# Designing a minibinder against a putative Acidithiobacillus nucleotidyltransferase

The target is a putative nucleotidyltransferase from Acidithiobacillus. Its binding site combines aspartate-bearing loop and strand segments with neighboring helices that expose both hydrophobic and polar side chains.

Target sequence: MSTATEVVLQKMKADRLAVCRQLSEDYLQIAREKLLPSLIDLFDPDTIWVFGSVARRTATEDSDIDLLIVSGPGLDGVPWLKRQQMAMEAVTQTGMPFGCDIIVWTESEWKKEMRGCNGIQRECLRNNEVIYER

The starting design is an 89-residue minibinder that meets this site mainly through its third and fourth helices.

Starting sequence: MDLRELRPIADDPASRFLFELLEEMENLLARLEASGGNGEEARRDRRRFRRLFRRALRMLERSDDERLADFEEVLVRLMEEYIAARFRQ

Backbone model:
């Protein structure tokens, strides 16, 4: 592979990374502006973590934003499927321009990494990306 | 519980339709796993999965048929699998 060919390939990779980074930043801004108020109202959250491709700054036009909500104690008595339904309905009512996958855990579930998603707490802490902290 | 165990219970039109929704959700999960969650087709599959989840849960909430408790268990499992896949992707 020639040196000139290597330079072109490296530039193409850098350009793709810059596009993914910008798109990821746009997703975060839109989520903060449009979706966050509803999520705060519904869940009185301790924290809303971002995970997945947006958190890693690798989002593409086909990506969804992935959020994990640690809900306030008022939601402790609400069954998990209902919490998930509430989040999905909030996305629909807001009219988000991209898909949103939202997990809603209580504080005890967050501590136990419940619901078969082992390691997601660790990944959230590693990325250390939030759209909200109380 | 395995989705196939629901087939004998799905003996009326409403429960059969719910069973078919759960089958499609399982099919969408298989497609998402095979694709690695990338691309426009995967984005459409995730959107459809979320839509089917909401519909299935509404049907369960409106029913007084106690036999549908097993359907709810499968719905929980399918949603847990979906979340696990999102984490891996």
């Amino acid at each position: 592979m020639s040196t000139a060919t290597e330079v072109v390939l490296q530039k193409m990779k850098a350009d793709r990374l810059a596009v993914c980074r910008q798109l990821s930043e746009d997703y975060l801004q839109i989520a903060r502006e449009k979706l966050l108020p509803s999520l705060i109202d519904l869940f009185d959250p301790d924290t809303i973590w971002v995970f997945g491709s947006v958190a890693r700054r690798t989002a593409t036009e086909d990506s969804d934003i992935d959020l994990l909500i640690v809900s306030g104690p008022g939601l402790d008595g609400v069954p998990w499927l209902k919490r998930q339904q509430m989040a999905m309905e909030a996305v629909t009512q807001t009219g988000m321009p991209f898909g949103c996958d939202i997990i809603v855990w209580t504080e005890s579930e967050w501590k136990k990494e419940m619901r078969g998603c082992n390691g997601i707490q660790r990944e959230c802490l590693r990325n250390n990306e939030v759209i909200y902290e109380r | 519980m395995d989705l196939r165990e629901l087939r004998p219970i799905a003996d009326d039109p409403a429960s059969r339709f719910l069973f078919e929704l759960l089958e499609e959700m399982e099919n969408l999960l298989a497609r998402l796993e095979a694709s690695g969650g990338n691309g426009e087709e995967a984005r459409r599959d995730r959107r459809r999965f979320r839509r089917l989840f909401r519909r299935a849960l509404r049907m369960l909430e409106r029913s007084d048929d106690e036999r549908l408790a097993d359907f709810e268990e499968v719905l929980v499992r399918l949603m847990e699998e979906y979340i696990a896949a999102r984490f891996r992707q």

All structures and effects on binding here are computed from a model's predictions, not measured. Each trial edits the best binder so far, called the template, and is compared with it.

## Trial 1: R46V, R50Q and V76F

Binder Arg46 hydrogen-bonds to the target's Asp62 backbone and forms a salt bridge with Asp64. Binder Arg50 pairs with target Asp64 and Asp101 and touches Met88, while binder Val76 rests on target Trp80 and Leu81. What happens when they become valine, glutamine and phenylalanine, respectively?

Result: Predicted binding is greatly reduced, and the binder cannot be placed reliably. Losing positive charge opposite the aspartates is a plausible cause, though no edit is isolated.

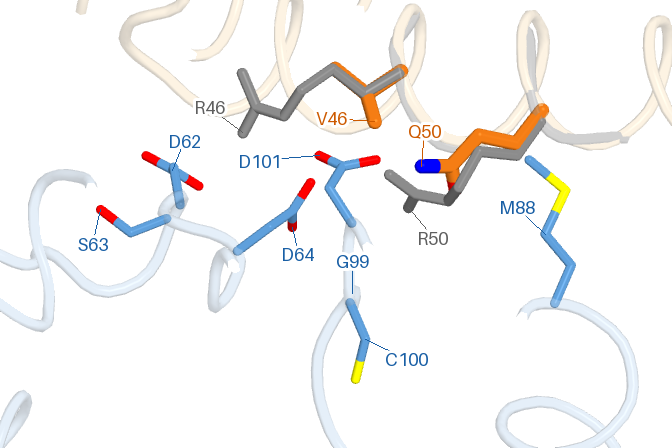
R50Q and R46V overlaid on the template's pose near target Asp62, Asp64 and Asp101, with old side chains gray, new ones orange and target residues blue. Dashes in these pictures mark polar contacts in a single prediction; some don't hold up in repeat predictions, and the text doesn't count them.

## Trial 2: F87Y

Phe87, on binder helix 4, lies against target Gly119, Ile120 and Glu123. What does adding a hydroxyl do?

Result: The edit is expected to hurt. Tyrosine reaches target Phe51 but leaves Glu123, and its hydroxyl may be costly to bury here.

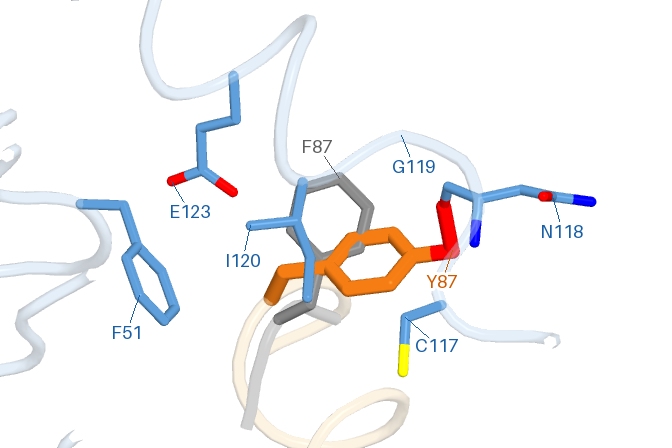
F87Y beside target Phe51, Gly119, Ile120 and Glu123.

## Trial 3: L75G

Leu75, on binder helix 4, only grazes target Leu81. How does glycine fare?

Result: The modelled interface deteriorates. Glycine makes no lasting contact, binder Phe53 loses target Gln84, and binder Met79 loses target Met88. Glycine's flexibility may loosen the helix that supports this packing.

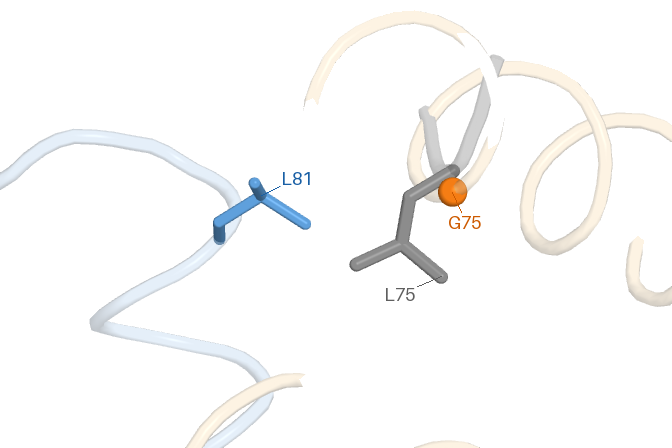
L75G beside target Leu81.

## Trial 4: I83F

Ile83, on binder helix 4, contacts target Trp80, Ile103 and Cys117. What follows from an aromatic ring here?

Result: Predicted binding is improved, and I83F enters the template. The ring keeps target Trp80 and Ile103 and trades Cys117 for Asp101 and Ile102. It probably fills the space against the strand better, although binder Met79 loses target Met88.

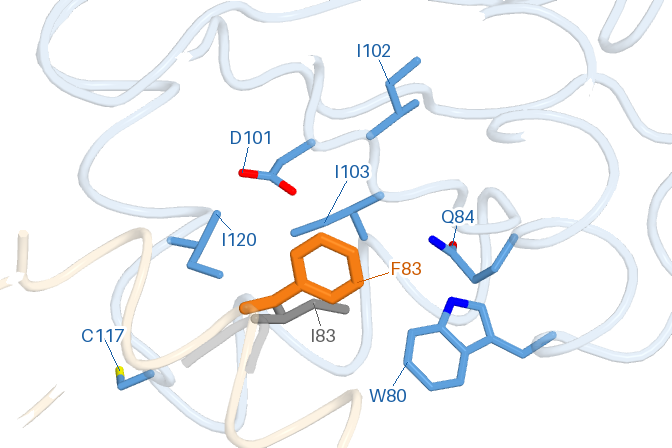
I83F among target Trp80, Asp101, Ile102, Ile103 and Cys117.

## Trial 5: Y82K

Tyr82, on binder helix 4, leans on target Asp101 and hydrogen-bonds to it. How does positively charged lysine compare?

Result: The calculation strongly disfavors it and yields no dependable binding arrangement. Opposite charge apparently cannot replace the ring's packing and well-placed hydroxyl.

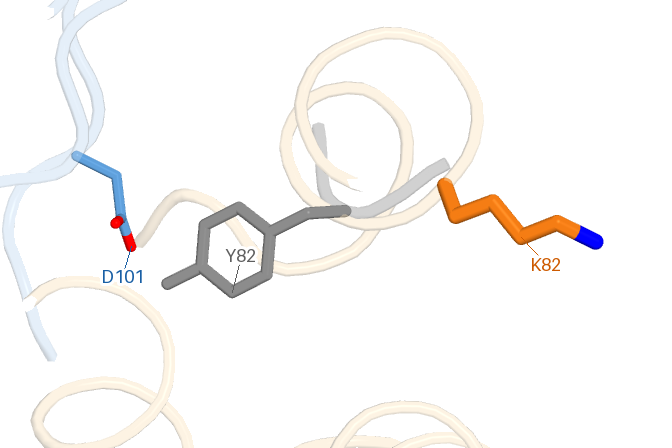
Y82K overlaid on the template's pose beside target Asp101.

## Trial 6: G39S, E40P and M79L

Binder Gly39, in a loop, skims target Asp62, to which binder Glu40 on helix 3 makes a backbone hydrogen bond. Met79, on binder helix 4, touches target Trp80. What do serine, proline and leucine do in these places?

Result: The modelled interface improves, and all three edits are carried forward. Ser39 still skims target Asp62, Pro40 rests against it without the hydrogen bond, and Leu79 touches target Gln84 as well as Trp80. Proline may steady the start of the helix and leucine may fit more snugly, but their contributions cannot be separated.

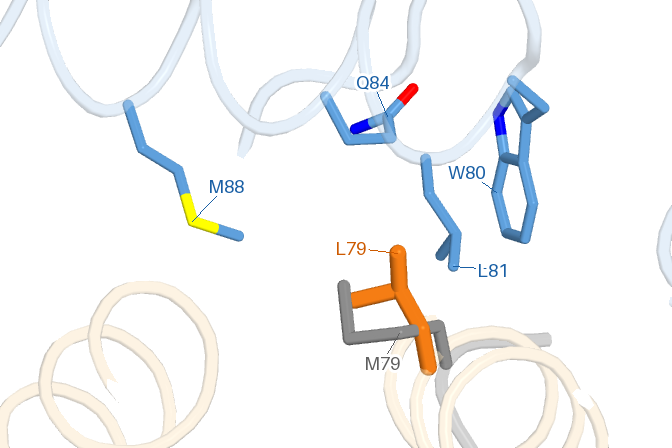
M79L near target Trp80, Leu81, Gln84 and Met88.

## Trial 7: A84V

Ala84, on binder helix 4, scarcely reaches target Gly116 and Cys117. Does a larger side chain matter?

Result: Predicted binding is essentially unchanged, so alanine stays. Valine settles against target Cys117, but binder Arg58 loses its salt bridge to target Glu89, perhaps offsetting the gain.

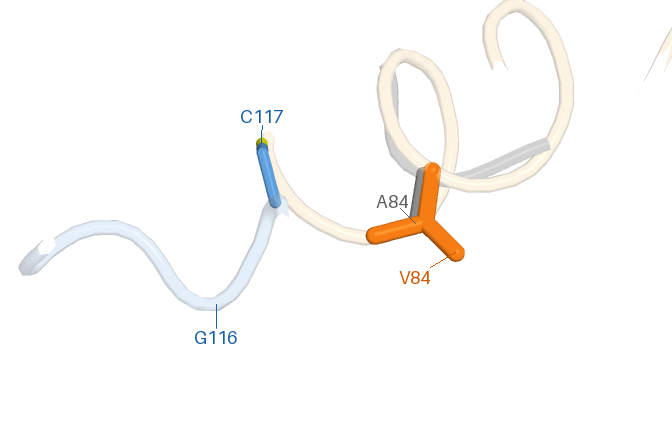
A84V beside target Gly116 and Cys117.

## Trial 8: E61S, R86K and F87Y

Glu61, on binder helix 3, pairs with target Lys82, and Arg86, on binder helix 4, with target Asp66 and Asp101. Binder Phe87 meets target Gly119, Ile120 and Glu123. How do serine, lysine and tyrosine fare together?

Result: The combination is expected to hurt. Ser61 has no stable partner, Lys86 adds target Asp64 to the existing salt bridges, and Tyr87 leaves target Ile120 for Phe51, Gly52 and a hydrogen bond to Asp66. F87Y, already disfavored alone, may be partly responsible.

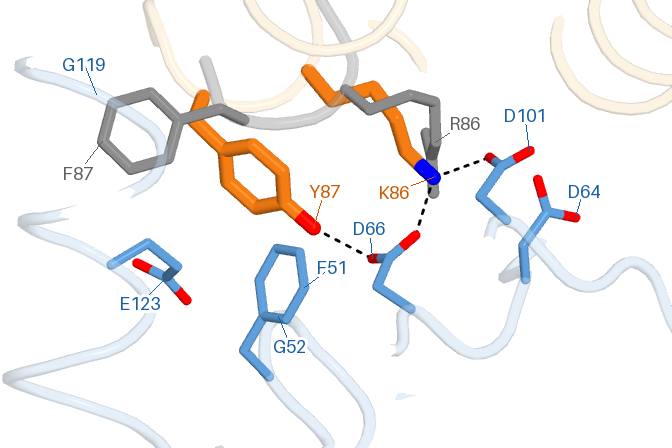
F87Y and R86K near target Phe51, Asp64, Asp66 and Asp101.

## Trial 9: R50E, L75I and A84G

Binder Arg50 bridges target Asp64 and Asp101, binder Leu75 now rests on target Leu81, and binder Ala84 brushes target Gly116 and Cys117. What happens with glutamate, isoleucine and glycine?

Result: Predicted binding falls sharply, with no trustworthy placement of the binder. The aspartates probably repel Glu50, though the other edits could also weaken helix 4.

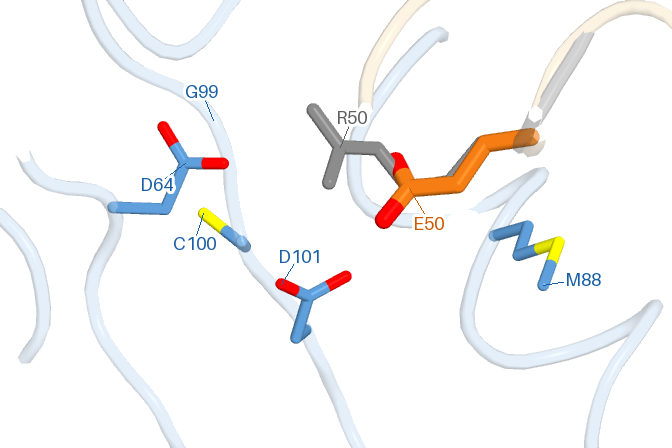
R50E overlaid on the template's pose near target Asp64, Met88 and Asp101.

## Trial 10: Y82L

Binder Tyr82 offers target Asp101 both packing and a hydrogen bond. What does nonpolar leucine do?

Result: The modelled interface deteriorates badly. Leucine hardly reaches target Asp101, and binder Arg50 and Phe53 lose some packing. Together with Y82K, this suggests that tyrosine's reach and hydroxyl matter here.

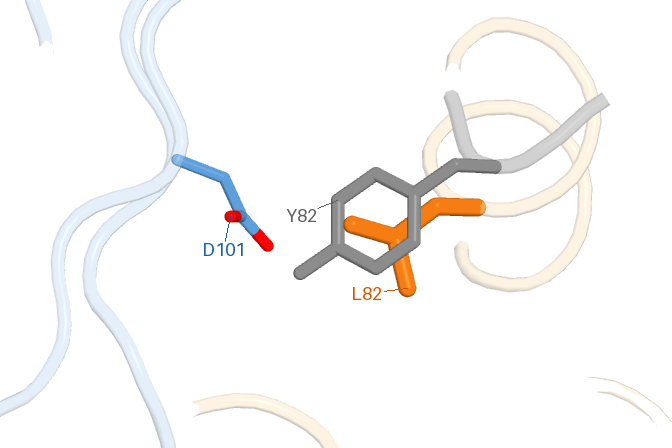
Y82L beside target Asp101.

## Trial 11: R54M

Arg54, on binder helix 3, touches target Met88, pairs with Glu89 and hydrogen-bonds to Thr92. How does uncharged methionine compare?

Result: The calculation has no clear preference, and the template keeps arginine. Methionine lies along target Gln85, Met88 and Glu89, so packing may compensate for the lost polar bonds.

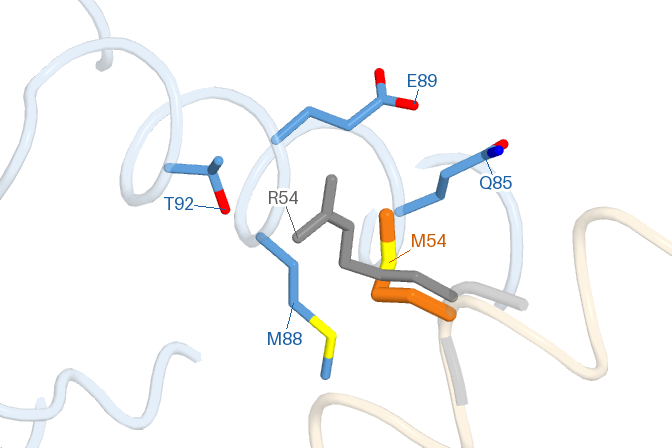
R54M near target Gln85, Met88, Glu89 and Thr92.

## Trial 12: N38G, L79Y and F87N

Binder Asn38, in a loop, grazes target Asp62. Binder Leu79 contacts target Trp80 and Gln84, and binder Phe87 covers target Gly119, Ile120 and Glu123. What comes of glycine, tyrosine and asparagine?

Result: This set is strongly disfavored by the calculation. Gly38 remains peripheral, Tyr79 adds a hydrogen bond to the target's Ile102 backbone, and Asn87 keeps the same neighbors. These local contacts do not explain the drop. Losing the ring at 87 may contribute, as may salt bridges lost elsewhere, to target Lys82 and Glu89.

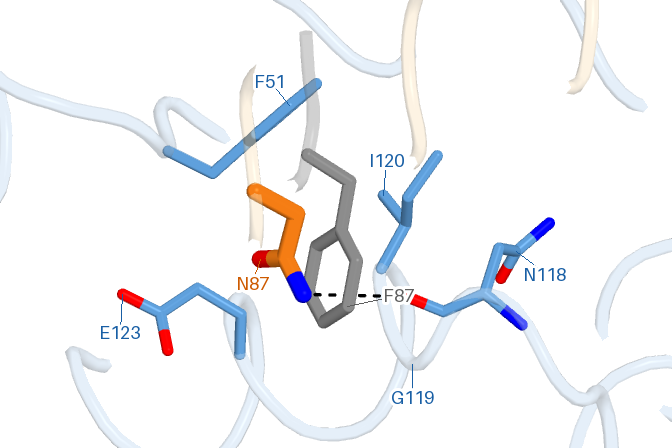
F87N near target Phe51, Gly119, Ile120 and Glu123.

## Trial 13: R50Y, L57M and E61N

On helix 3, binder Arg50 pairs with target Asp64 and Asp101, binder Leu57 touches target Leu81 and Gln85, and binder Glu61 pairs with target Lys82. How do tyrosine, methionine and asparagine fare?

Result: They are expected to hurt greatly. Tyr50 hydrogen-bonds to target Asp101, Met57 keeps leucine's partners, and Asn61 hydrogen-bonds to target Gln85. Losing Arg50's salt bridges is a likely cause, though it is not tested alone.

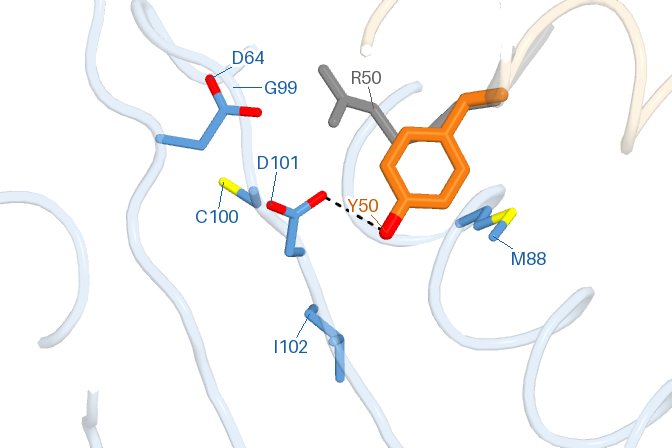
R50Y near target Asp64, Met88 and Asp101.

## Trial 14: E61F

Binder Glu61 forms a salt bridge with target Lys82. What if phenylalanine takes its place?

Result: Predicted binding stays about level, and glutamate is retained. The ring lies against target Leu81, Lys82 and Gln85, which may balance the lost charge pair and the contacts lost by binder Phe53 and Arg54.

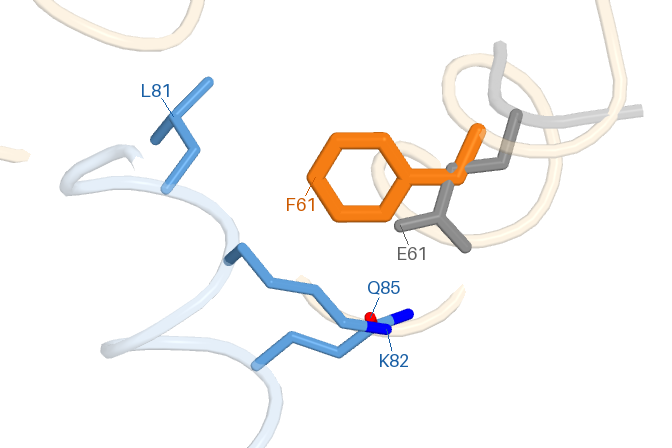
E61F beside target Leu81, Lys82 and Gln85.

## Trial 15: R46N

Arg46, on binder helix 3, engages the target's Asp62 backbone and Asp64 side chain. What does asparagine do here?

Result: Predicted binding is much reduced, and the binder's position becomes uncertain. Short, neutral asparagine cannot form the salt bridge and probably falls short of the target loop.

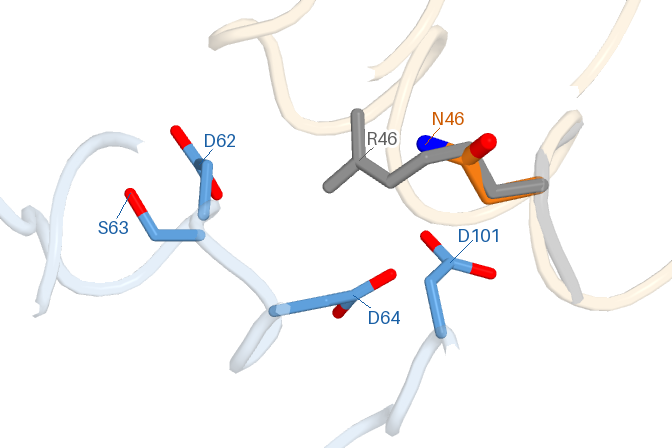
R46N overlaid on the template's pose near target Asp62, Ser63 and Asp64.

## Trial 16: E80V

Glu80, on binder helix 4, lies against target Trp80 and Arg115, forming a salt bridge with the latter. How does valine compare?

Result: The modelled interface deteriorates. Valine keeps only target Trp80, and binder Arg50, Phe53 and Phe83 lose some packing. The missing charge pair is a likely reason.

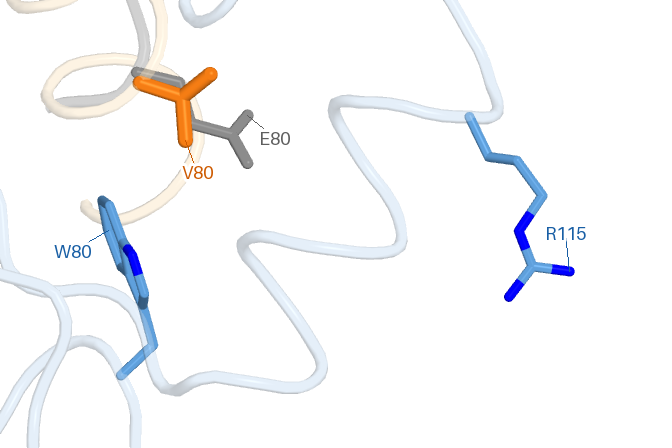
E80V beside target Trp80 and Arg115.

## Trial 17: E61K

Binder Glu61 still pairs with target Lys82. What does reversing its charge do?

Result: Lysine is disfavored by the calculation. It hydrogen-bonds to target Gln85 but sits near the positive Lys82. Since neutral phenylalanine is tolerated, repulsion seems a better explanation than loss of the salt bridge alone.

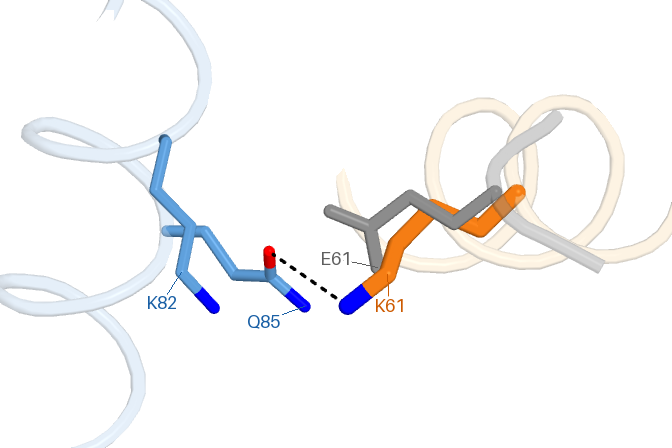
E61K beside target Lys82 and Gln85.

## The final design

The best design comes from trial 6 and carries G39S, E40P, M79L and I83F. Its predicted binding is greatly improved over the start, and its interface is modelled with confidence.

Final sequence: MDLRELRPIADDPASRFLFELLEEMENLLARLEASGGNSPEARRDRRRFRRLFRRALRMLERSDDERLADFEEVLVRLLEEYFAARFRQ

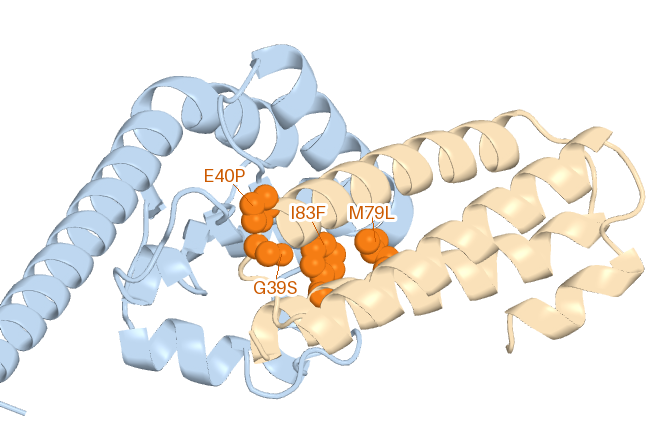
The final complex, with the target pale blue, the binder pale orange and side chains that differ from the start as orange spheres.

## What this target wants from a binder

The predictions favor arginines at binder positions 46, 50 and 86, facing the acidic patch of target Asp62, Asp64, Asp66 and Asp101. The evidence is most direct for Arg46, since the others change only alongside further edits. Binder position 82 strongly favors tyrosine, hydrogen-bonded to target Asp101, over lysine or leucine.

Nearby, hydrophobic binder residues Phe53, Leu57, Leu75, Val76 and Leu79 cover the target helix bearing Trp80, Leu81 and Met88. Phenylalanine is favored at binder position 83, against target Trp80, Ile102 and Ile103, and at binder position 87, against target Gly119 and Ile120. Glutamate suits binder position 80, opposite target Arg115.

Binder positions 54, 61 and 84 tolerate methionine, phenylalanine and valine, respectively. The predictions argue against removing positive charge opposite the aspartates, placing lysine beside target Lys82, putting glycine at binder position 75, or making binder position 87 more polar.